Minibinder design against an ATP synthase A/B type C-terminal domain

This site mixes aromatic and aliphatic side chains on helices with polar and charged ones on neighbouring loops. A binder has to cover the oily surface while finding partners for the polar groups it takes away from water. The target is an ATP synthase A/B type C-terminal domain-containing protein, possibly just one domain of it, and the binder has 78 residues. All structures and binding effects described here are computed predictions, not measurements.

Target sequence: MKRGICKDRTREDHDDASNQLYAEYAEGVDLRKLVVVIGEEAFTENDKKFLGFAELFEKKFITQGKDENRSIDETLNLAWELLKTLPKTELKRIRKEHIEKYMHEE

Starting binder: SSELRKKLIRLIIDFLFAAAAVDNPELQRAGRYLFEAARRGDPEKVLEGLESVDDPGNEQLRSSADRLWRILEEALAQ

A model of the two together, with the target as the first chain:
């Protein structure tokens, strides 16, 4: 969905948040495969954060009550809740103005 | 197969966000089913889940579903 055409139908951070969420999840999944081969001792602290992120995504974002339904705002807010478990330096696919506007440490 | 799983997961995440944007519980539940099937590496179950999705009336959801369908057809054609 192009931003200029559908700007008022979803939140401005939709594309950045979804793209970054996929990237972080994919990184964690790749590391899961690598753990089996090289062992956990070879991983940096950042690697371990990505492994944790993949678990949180599956547990909080995907796994929920059968009747649970989230608005787009709630979905995006949950996405940011997950993304802030990673260092800001890893959020390479999100524009800085969106990090400043939507990522709250409270 | 690993590449297929990544493509499916990317498209399913797009589907999940689009389903939230239309605020439809059935579509959100379908997206979660698709994700679990793709995570387990079961493209036939992803296809099964896609077949249960009625016309959502939303262009982005339709586009996401069509892209998933095309990728699965290619992978399952053998």
């Amino acid at each position: 969905m192009k931003r200029g055409i559908c700007k008022d139908r979803t939140r401005e951070d939709h594309d950045d948040a979804s793209n970054q969420l996929y990237a972080e999840y994919a990184e964690g999944v790749d590391l899961r495969k690598l753990v089996v081969v090289i062992g956990e001792e070879a991983f940096t602290e950042n690697d371990k954060k990505f492994l944790g992120f993949a678990e949180l995504f599956e547990k909080k974002f995907i796994t929920q009550g059968k009747d649970e339904n989230r608005s787009i705002d709630e979905t995006l807010n949950l996405a940011w809740e997950l993304l802030k478990t990673l260092p800001k330096t890893e959020l390479k696919r999100i524009r800085k103005e969106h990090i400043e506007k939507y990522m709250h440490e409270e | 197969s690993s590449e297929l799983r990544k493509k499916l997961i990317r498209l399913i995440i797009d589907f999940l966000f689009a389903a939230a944007a239309v605020d439809n519980p059935e579509l959100q539940r379908a997206g979660r089913y698709l994700f679990e099937a793709a995570r387990r590496g079961d493209p036939e179950k992803v296809l099964e889940g896609l077949e249960s999705v009625d016309d959502p009336g939303n262009e982005q959801l339709r586009s996401s579903a069509d892209r998933l369908w095309r990728i699965l057809e290619e992978a399952l054609a053998q």

Each variant is built on and compared with the current lead, initially the starting binder, and its mutations are kept only if it becomes the lead. Mutations are always in the binder, and the residues they contact belong to the target.

Variant 1. Leucine 16 to phenylalanine comes with aspartate 23 to asparagine. Leu16 grazes the target's Phe61 and Ile62, and Asp23 hydrogen-bonds to Asn69. The variant underperforms in silico. Phe16 packs against Phe61 and Asn23 keeps the hydrogen bond, so the contacts do not explain the loss.

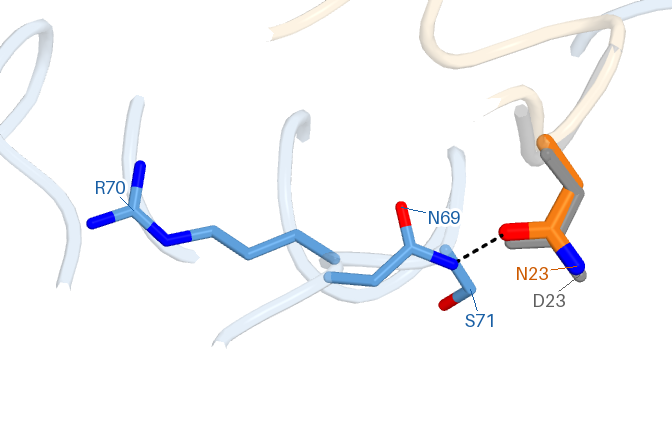
Aspartate 23 to asparagine beside target Asn69, Arg70 and Ser71, with the old side chain gray, the new one orange and the target's residues blue. Throughout, dashed lines are the polar contacts of just the one model drawn; the text counts only contacts that most of the models share.

Variant 2. Alanine 18 to histidine and proline 25 to serine alter residues that brush the target's His14 and rest on Asn69, respectively. Predicted affinity is essentially unchanged. His18 packs on His14, Ser25 stays on Asn69 and binder Arg32 gains a hydrogen bond to Gln64, with no net benefit.

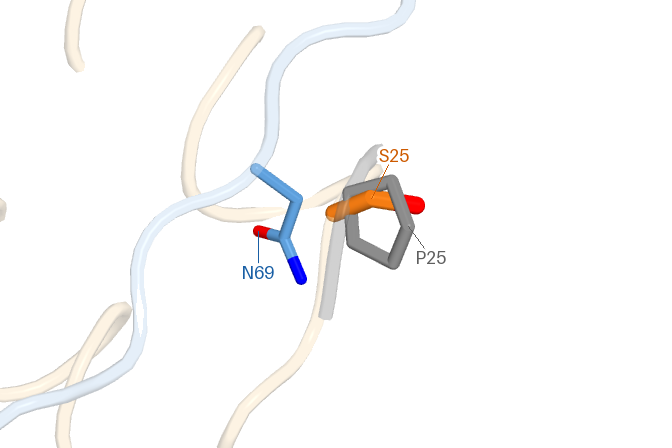
Proline 25 to serine beside target Asn69.

Variant 3. The mutations are asparagine 24 to glutamine and glutamine 60 to isoleucine, at positions just reaching the target's Asn69 and His14. Predicted binding stays about level. Gln24 remains marginal and Ile60 has no lasting contact, suggesting that both positions are peripheral.

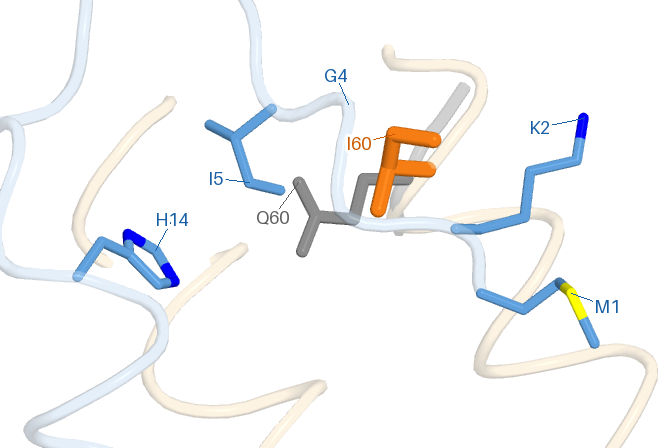
Glutamine 60 to isoleucine, with target Met1, Lys2, Gly4, Ile5 and His14.

Variant 4. Phenylalanine 17 to tryptophan is paired with aspartate 23 to histidine. Phe17, on the first helix, sits among the target's His14, Ser18, Leu21, Phe61, Thr75 and Leu76, while Asp23 bonds to Asn69. The two designs perform comparably in silico. Trp17 trades Leu21 for Ile72 and hydrogen-bonds to Ser18, and His23 bonds to Asn69 and touches Ser71. The pocket apparently accepts a larger aromatic ring.

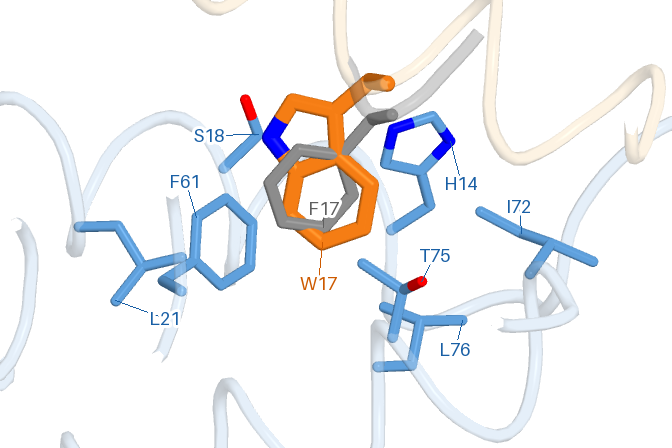
Phenylalanine 17 to tryptophan among target His14, Ser18, Leu21, Phe61, Ile72, Thr75 and Leu76.

Variant 5. Phenylalanine 17 to methionine and aspartate 23 to lysine change the same pocket residue and the same partner of target Asn69. Predicted affinity falls sharply, and the binder cannot be placed reliably. Flexible methionine may fill the pocket less well than a ring, though the lysine could also contribute.

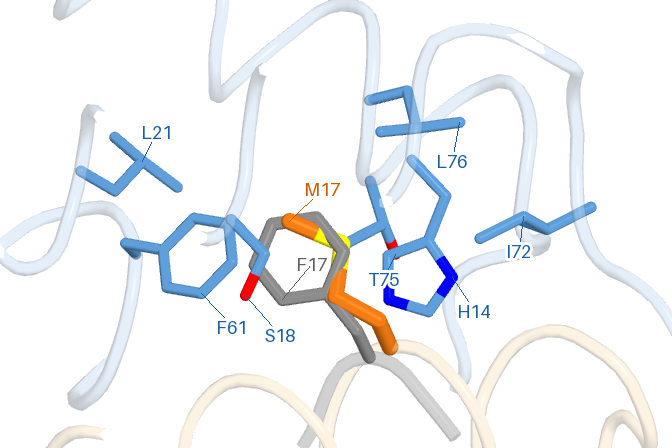
Phenylalanine 17 to methionine, with target residues including Leu21, Phe61 and Leu76.

Variant 6. Phenylalanine 35 to tyrosine accompanies glutamate 36 to leucine on the second helix. Phe35 lies against the target's Tyr25, Phe57 and Ile62, while Glu36 skims Ile62 and Thr63. This is a much poorer predicted binder, with no dependable model of the complex. Burying a hydroxyl in an oily patch may be costly, but neither mutation is tested alone.

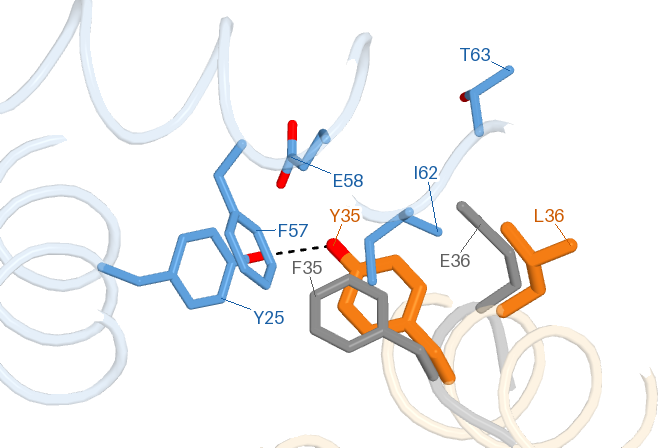
Phenylalanine 35 to tyrosine and glutamate 36 to leucine, with target Tyr25, Phe57, Glu58, Ile62 and Thr63.

Variant 7. Isoleucine 13 to leucine is combined with glutamine 28 to alanine. Ile13 packs on the target's Tyr22 and Phe57, and Gln28 hydrogen-bonds to Asn69 and the Arg70 backbone. Predicted binding is weaker. Leu13 retains both partners whereas Ala28 loses its hold, making the missing hydrogen bonds the likelier cause.

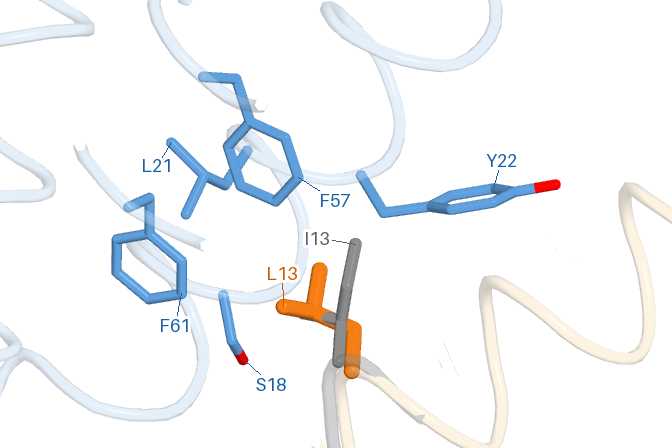
Isoleucine 13 to leucine, with target Ser18, Leu21, Tyr22, Phe57 and Phe61.

Variant 8. Arginine 5 to isoleucine replaces a positive charge near the target's Lys33, and phenylalanine 35 to valine replaces the ring on Tyr25, Phe57 and Ile62. Predicted affinity is lower. Ile5 makes no stable contact and Val35 reaches only Ile62, so lost aromatic packing probably outweighs any relief of repulsion.

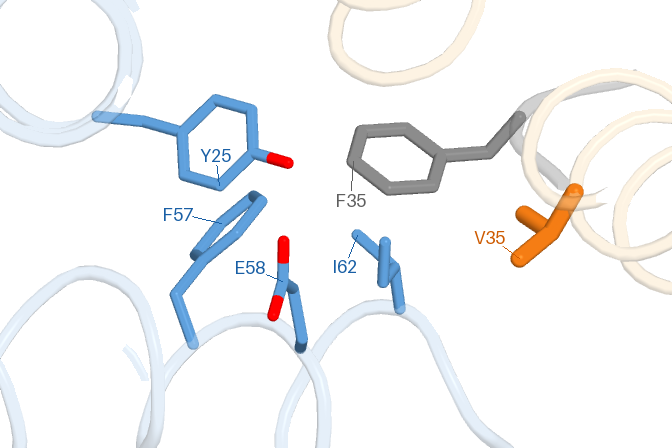
Phenylalanine 35 to valine, with target Tyr25, Phe57, Glu58 and Ile62.

Variant 9. Valine 22 to alanine comes with aspartate 23 to glycine. Val22 has no persistent target contact, and Asp23 hydrogen-bonds to Asn69 from a loop. The variant outperforms the current lead in silico and replaces it. Gly23 bonds to Asn69 through its backbone, and binder Arg29 gains a hydrogen bond to the Lys66 backbone. Glycine's flexibility may help the two loops fit together, although Ala22 could share the credit.

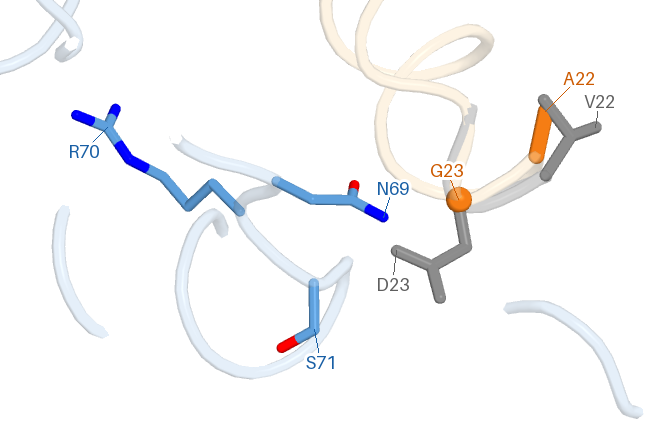
Aspartate 23 to glycine and valine 22 to alanine, with target Asn69, Arg70 and Ser71.

Variant 10. Proline 25 to leucine is paired with asparagine 58 to serine. Pro25 rests on the target's Asn69, and Asn58 has no regular partner. Predicted affinity barely moves. Leu25 extends to Asp67 and Ser58 hydrogen-bonds to Asp8, but such contacts at the edge seem to add little.

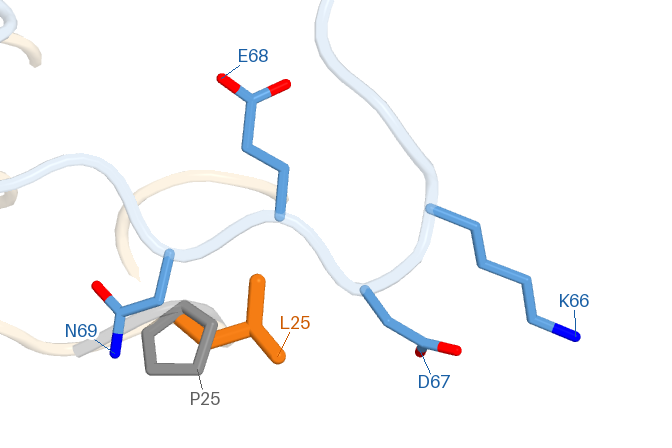
Proline 25 to leucine, with target Lys66, Asp67, Glu68 and Asn69.

Variant 11. Phenylalanine 17 to methionine is joined by alanine 21 to asparagine. Phe17 occupies the pocket around the target's Leu21 and Phe61, and Ala21 touches Ile72. Predicted binding is far weaker, with no trustworthy pose. This echoes variant 5 and casts suspicion on Met17, though a polar amide beside Ile72 may also hurt.

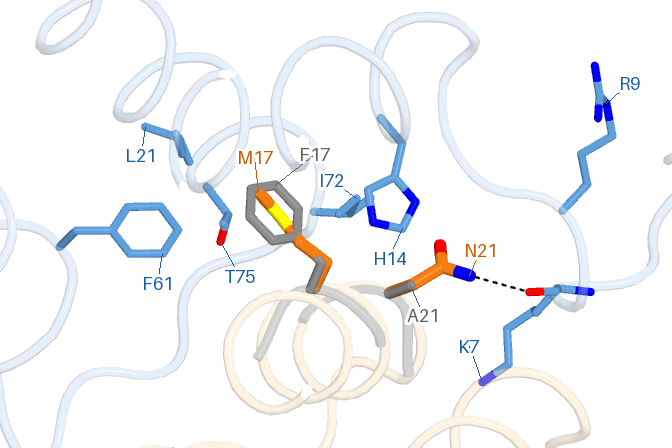
Phenylalanine 17 to methionine and alanine 21 to asparagine, with target residues including Leu21, Phe61 and Ile72.

Variant 12. The mutations are arginine 10 to alanine and glutamine 60 to glutamate. Arg10 lies on the target's Tyr22 near the like-charged Arg93, and Gln60 grazes His14. Predicted affinity falls. Ala10 still touches Tyr22, while Glu60 has no settled contact. Alanine may cover the ring less fully, but the cause is uncertain.

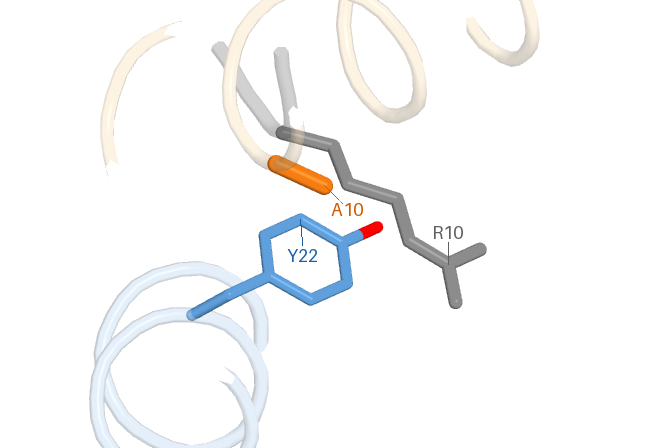
Arginine 10 to alanine beside target Tyr22.

Variant 13. Leucine 16 to lysine accompanies asparagine 58 to serine. Leu16 lightly touches the target's Ile62, and Asn58 lacks a fixed partner. The variant underperforms by a wide margin in silico. Lys16 hydrogen-bonds to Gln64 and the Ile62 backbone but sits close to Arg70, and binder Ala20 and Arg32 lose packing on Thr75 and Gln64. Since Ser58 is tolerated in variant 10, burial and repulsion of the lysine's charge are the probable causes.

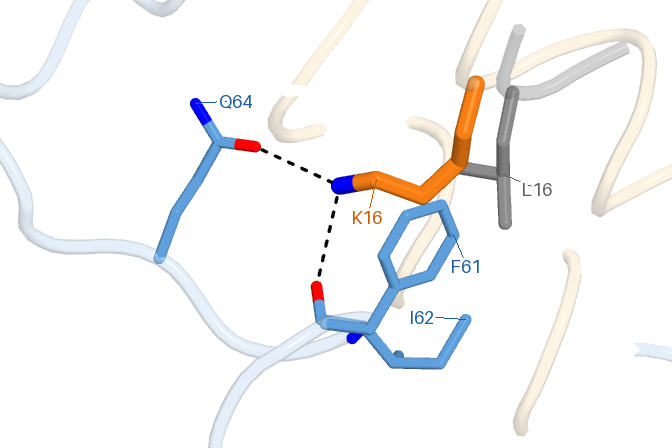
Leucine 16 to lysine, with target Phe61, Ile62 and Gln64.

Variant 14. Phenylalanine 17 to leucine and phenylalanine 35 to leucine replace the rings in the target's Leu21 pocket and on its Tyr25 patch. Predicted affinity is much lower, and the binder's placement is uncertain. Hydrophobicity alone appears insufficient at one or both positions.

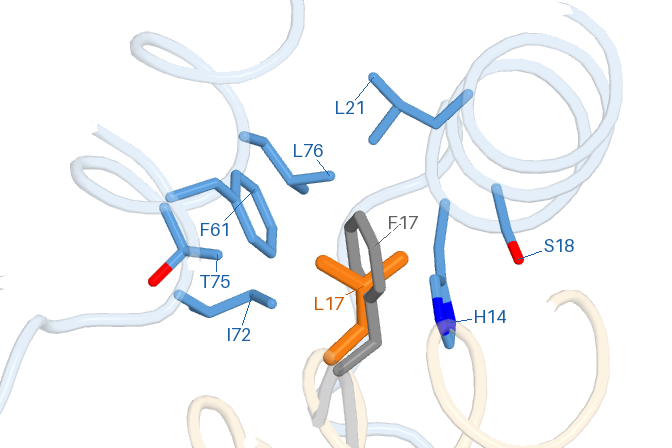
Phenylalanine 17 to leucine, with target residues including Leu21, Phe61 and Leu76.

Variant 15. Lysine 6 to asparagine comes with alanine 18 to tyrosine. Lys6 forms a salt bridge with the target's Asp30, and Ala18 now has no consistent contact. The result is a better predicted binder and becomes the current lead. Asn6 packs on Tyr22, Tyr18 covers Thr10 and His14, and binder Arg10 gains contacts with Ser18 and Asn19. This broader coverage plausibly outweighs the lost salt bridge and binder Ser2's lost bond to Lys33, though neither mutation is isolated.

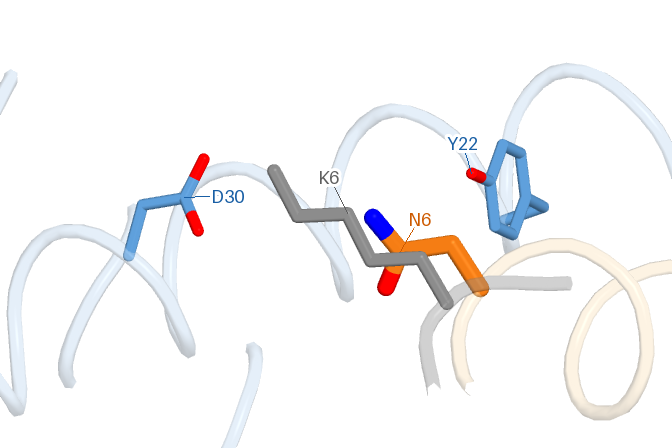
Lysine 6 to asparagine, with target Tyr22 and Asp30.

Variant 16. Arginine 5 to tyrosine and alanine 21 to tyrosine change a residue near the target's Lys33 and one nestled against Thr10 and Ile72. Predicted binding weakens. Tyr5 only skims Tyr25 and Val29, Tyr21 adds packing and a hydrogen bond to the Arg9 backbone, and binder Asn6 leaves Tyr22. The added bulk may shift the helix.

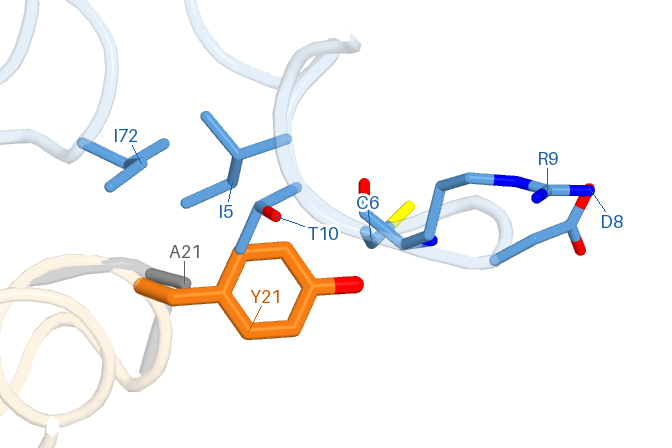
Alanine 21 to tyrosine, with target residues including Arg9, Thr10 and Ile72.

Variant 17. Proline 25 to leucine is combined with leucine 61 to threonine. Pro25 touches the target's Asn69, while binder Leu61 makes no steady contact. The variant underperforms in silico. Leu25 again adds Asp67 and Thr61 stays off the target, so the contacts offer no explanation.

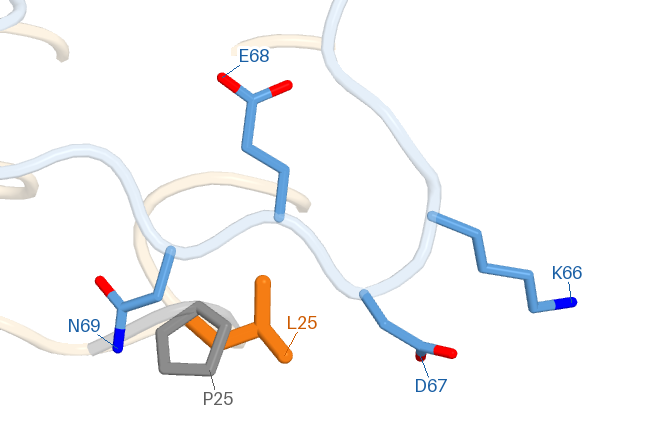
Proline 25 to leucine beside target Asp67 and Asn69.

Variant 18. Proline 25 to leucine, at the contact with target Asn69, is paired with glutamate 59 to glycine, which alters a residue with no regular partner. Predicted affinity is lower. Leu25 reaches Asp67, but binder Gln28 loses its packing on Asn69. Glycine might also loosen the binder's fourth helix.

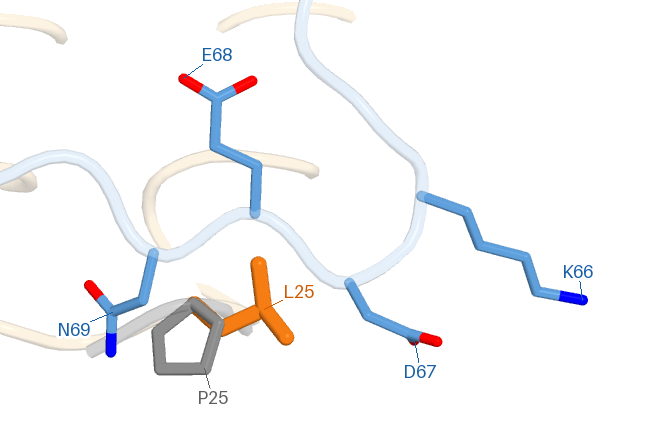
Proline 25 to leucine, with target Lys66 through Asn69.

Variant 19. Proline 25 to leucine comes with arginine 39 to alanine. Pro25 rests on the target's Asn69, and Arg39 brushes Tyr25 and Glu58. Predicted affinity falls steeply. Leu25 adds Asp67, Ala39 packs on Tyr25 and binder Arg40 pairs with Glu58, but binder Ala20 loses Ile72 and Thr75, and Arg10 loses packing on Ser18. The binder may settle differently, though the contacts only partly explain so large a drop.

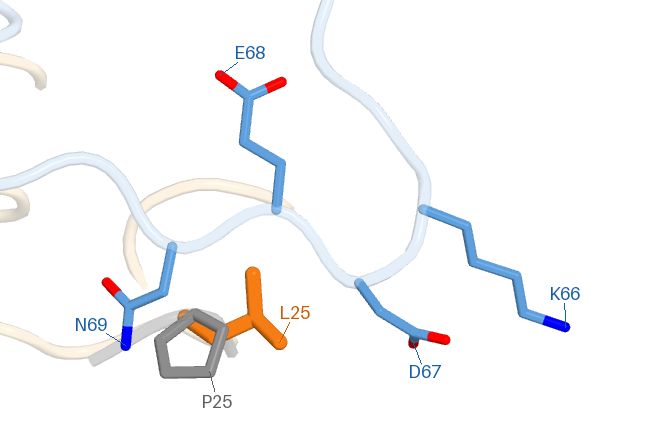
Proline 25 to leucine near target Lys66, Asp67, Glu68 and Asn69.

The best design overall is variant 15, which carries lysine 6 to asparagine, alanine 18 to tyrosine, valine 22 to alanine and aspartate 23 to glycine. It is a far better predicted binder than the starting design, with a confidently modelled interface.

Final binder: SSELRNKLIRLIIDFLFYAAAAGNPELQRAGRYLFEAARRGDPEKVLEGLESVDDPGNEQLRSSADRLWRILEEALAQ

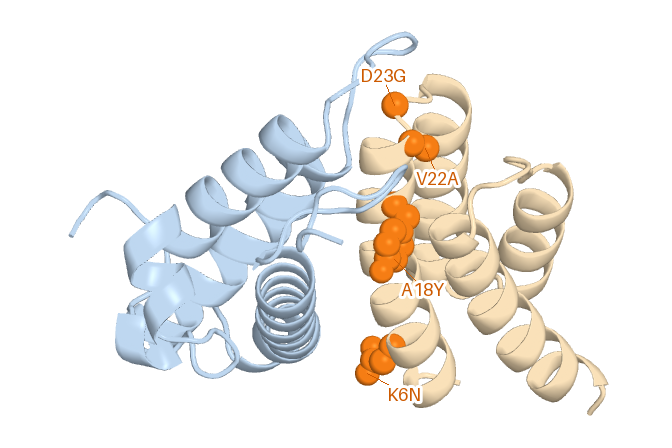
The final complex, with the target pale blue, the binder pale orange and the side chains that differ from the start as orange spheres.

The predictions favor two aromatic anchors on the binder: phenylalanine or tryptophan at 17, in the pocket lined by target Phe61, Thr75 and Leu76, and phenylalanine at 35, against Tyr25, Phe57 and Ile62. Binder Ile9 and Ile13 supply aliphatic packing around Tyr22, and small Ala20 and Ala21 fit against Ile72. Around this core, the models prefer Gly23 with Ala22, Gln28 to hydrogen-bond with the Asn69 loop, Asn6 with Tyr18, and retention of Arg10 and Arg39.

Although each comes from paired mutations, the changes the predictions disfavor are non-aromatic residues at binder positions 17 and 35, a hydroxyl on ring 35, lysine at 16, and larger residues at 21. Leucine at 25 adds a contact but brings no predicted gain in any variant that carries it.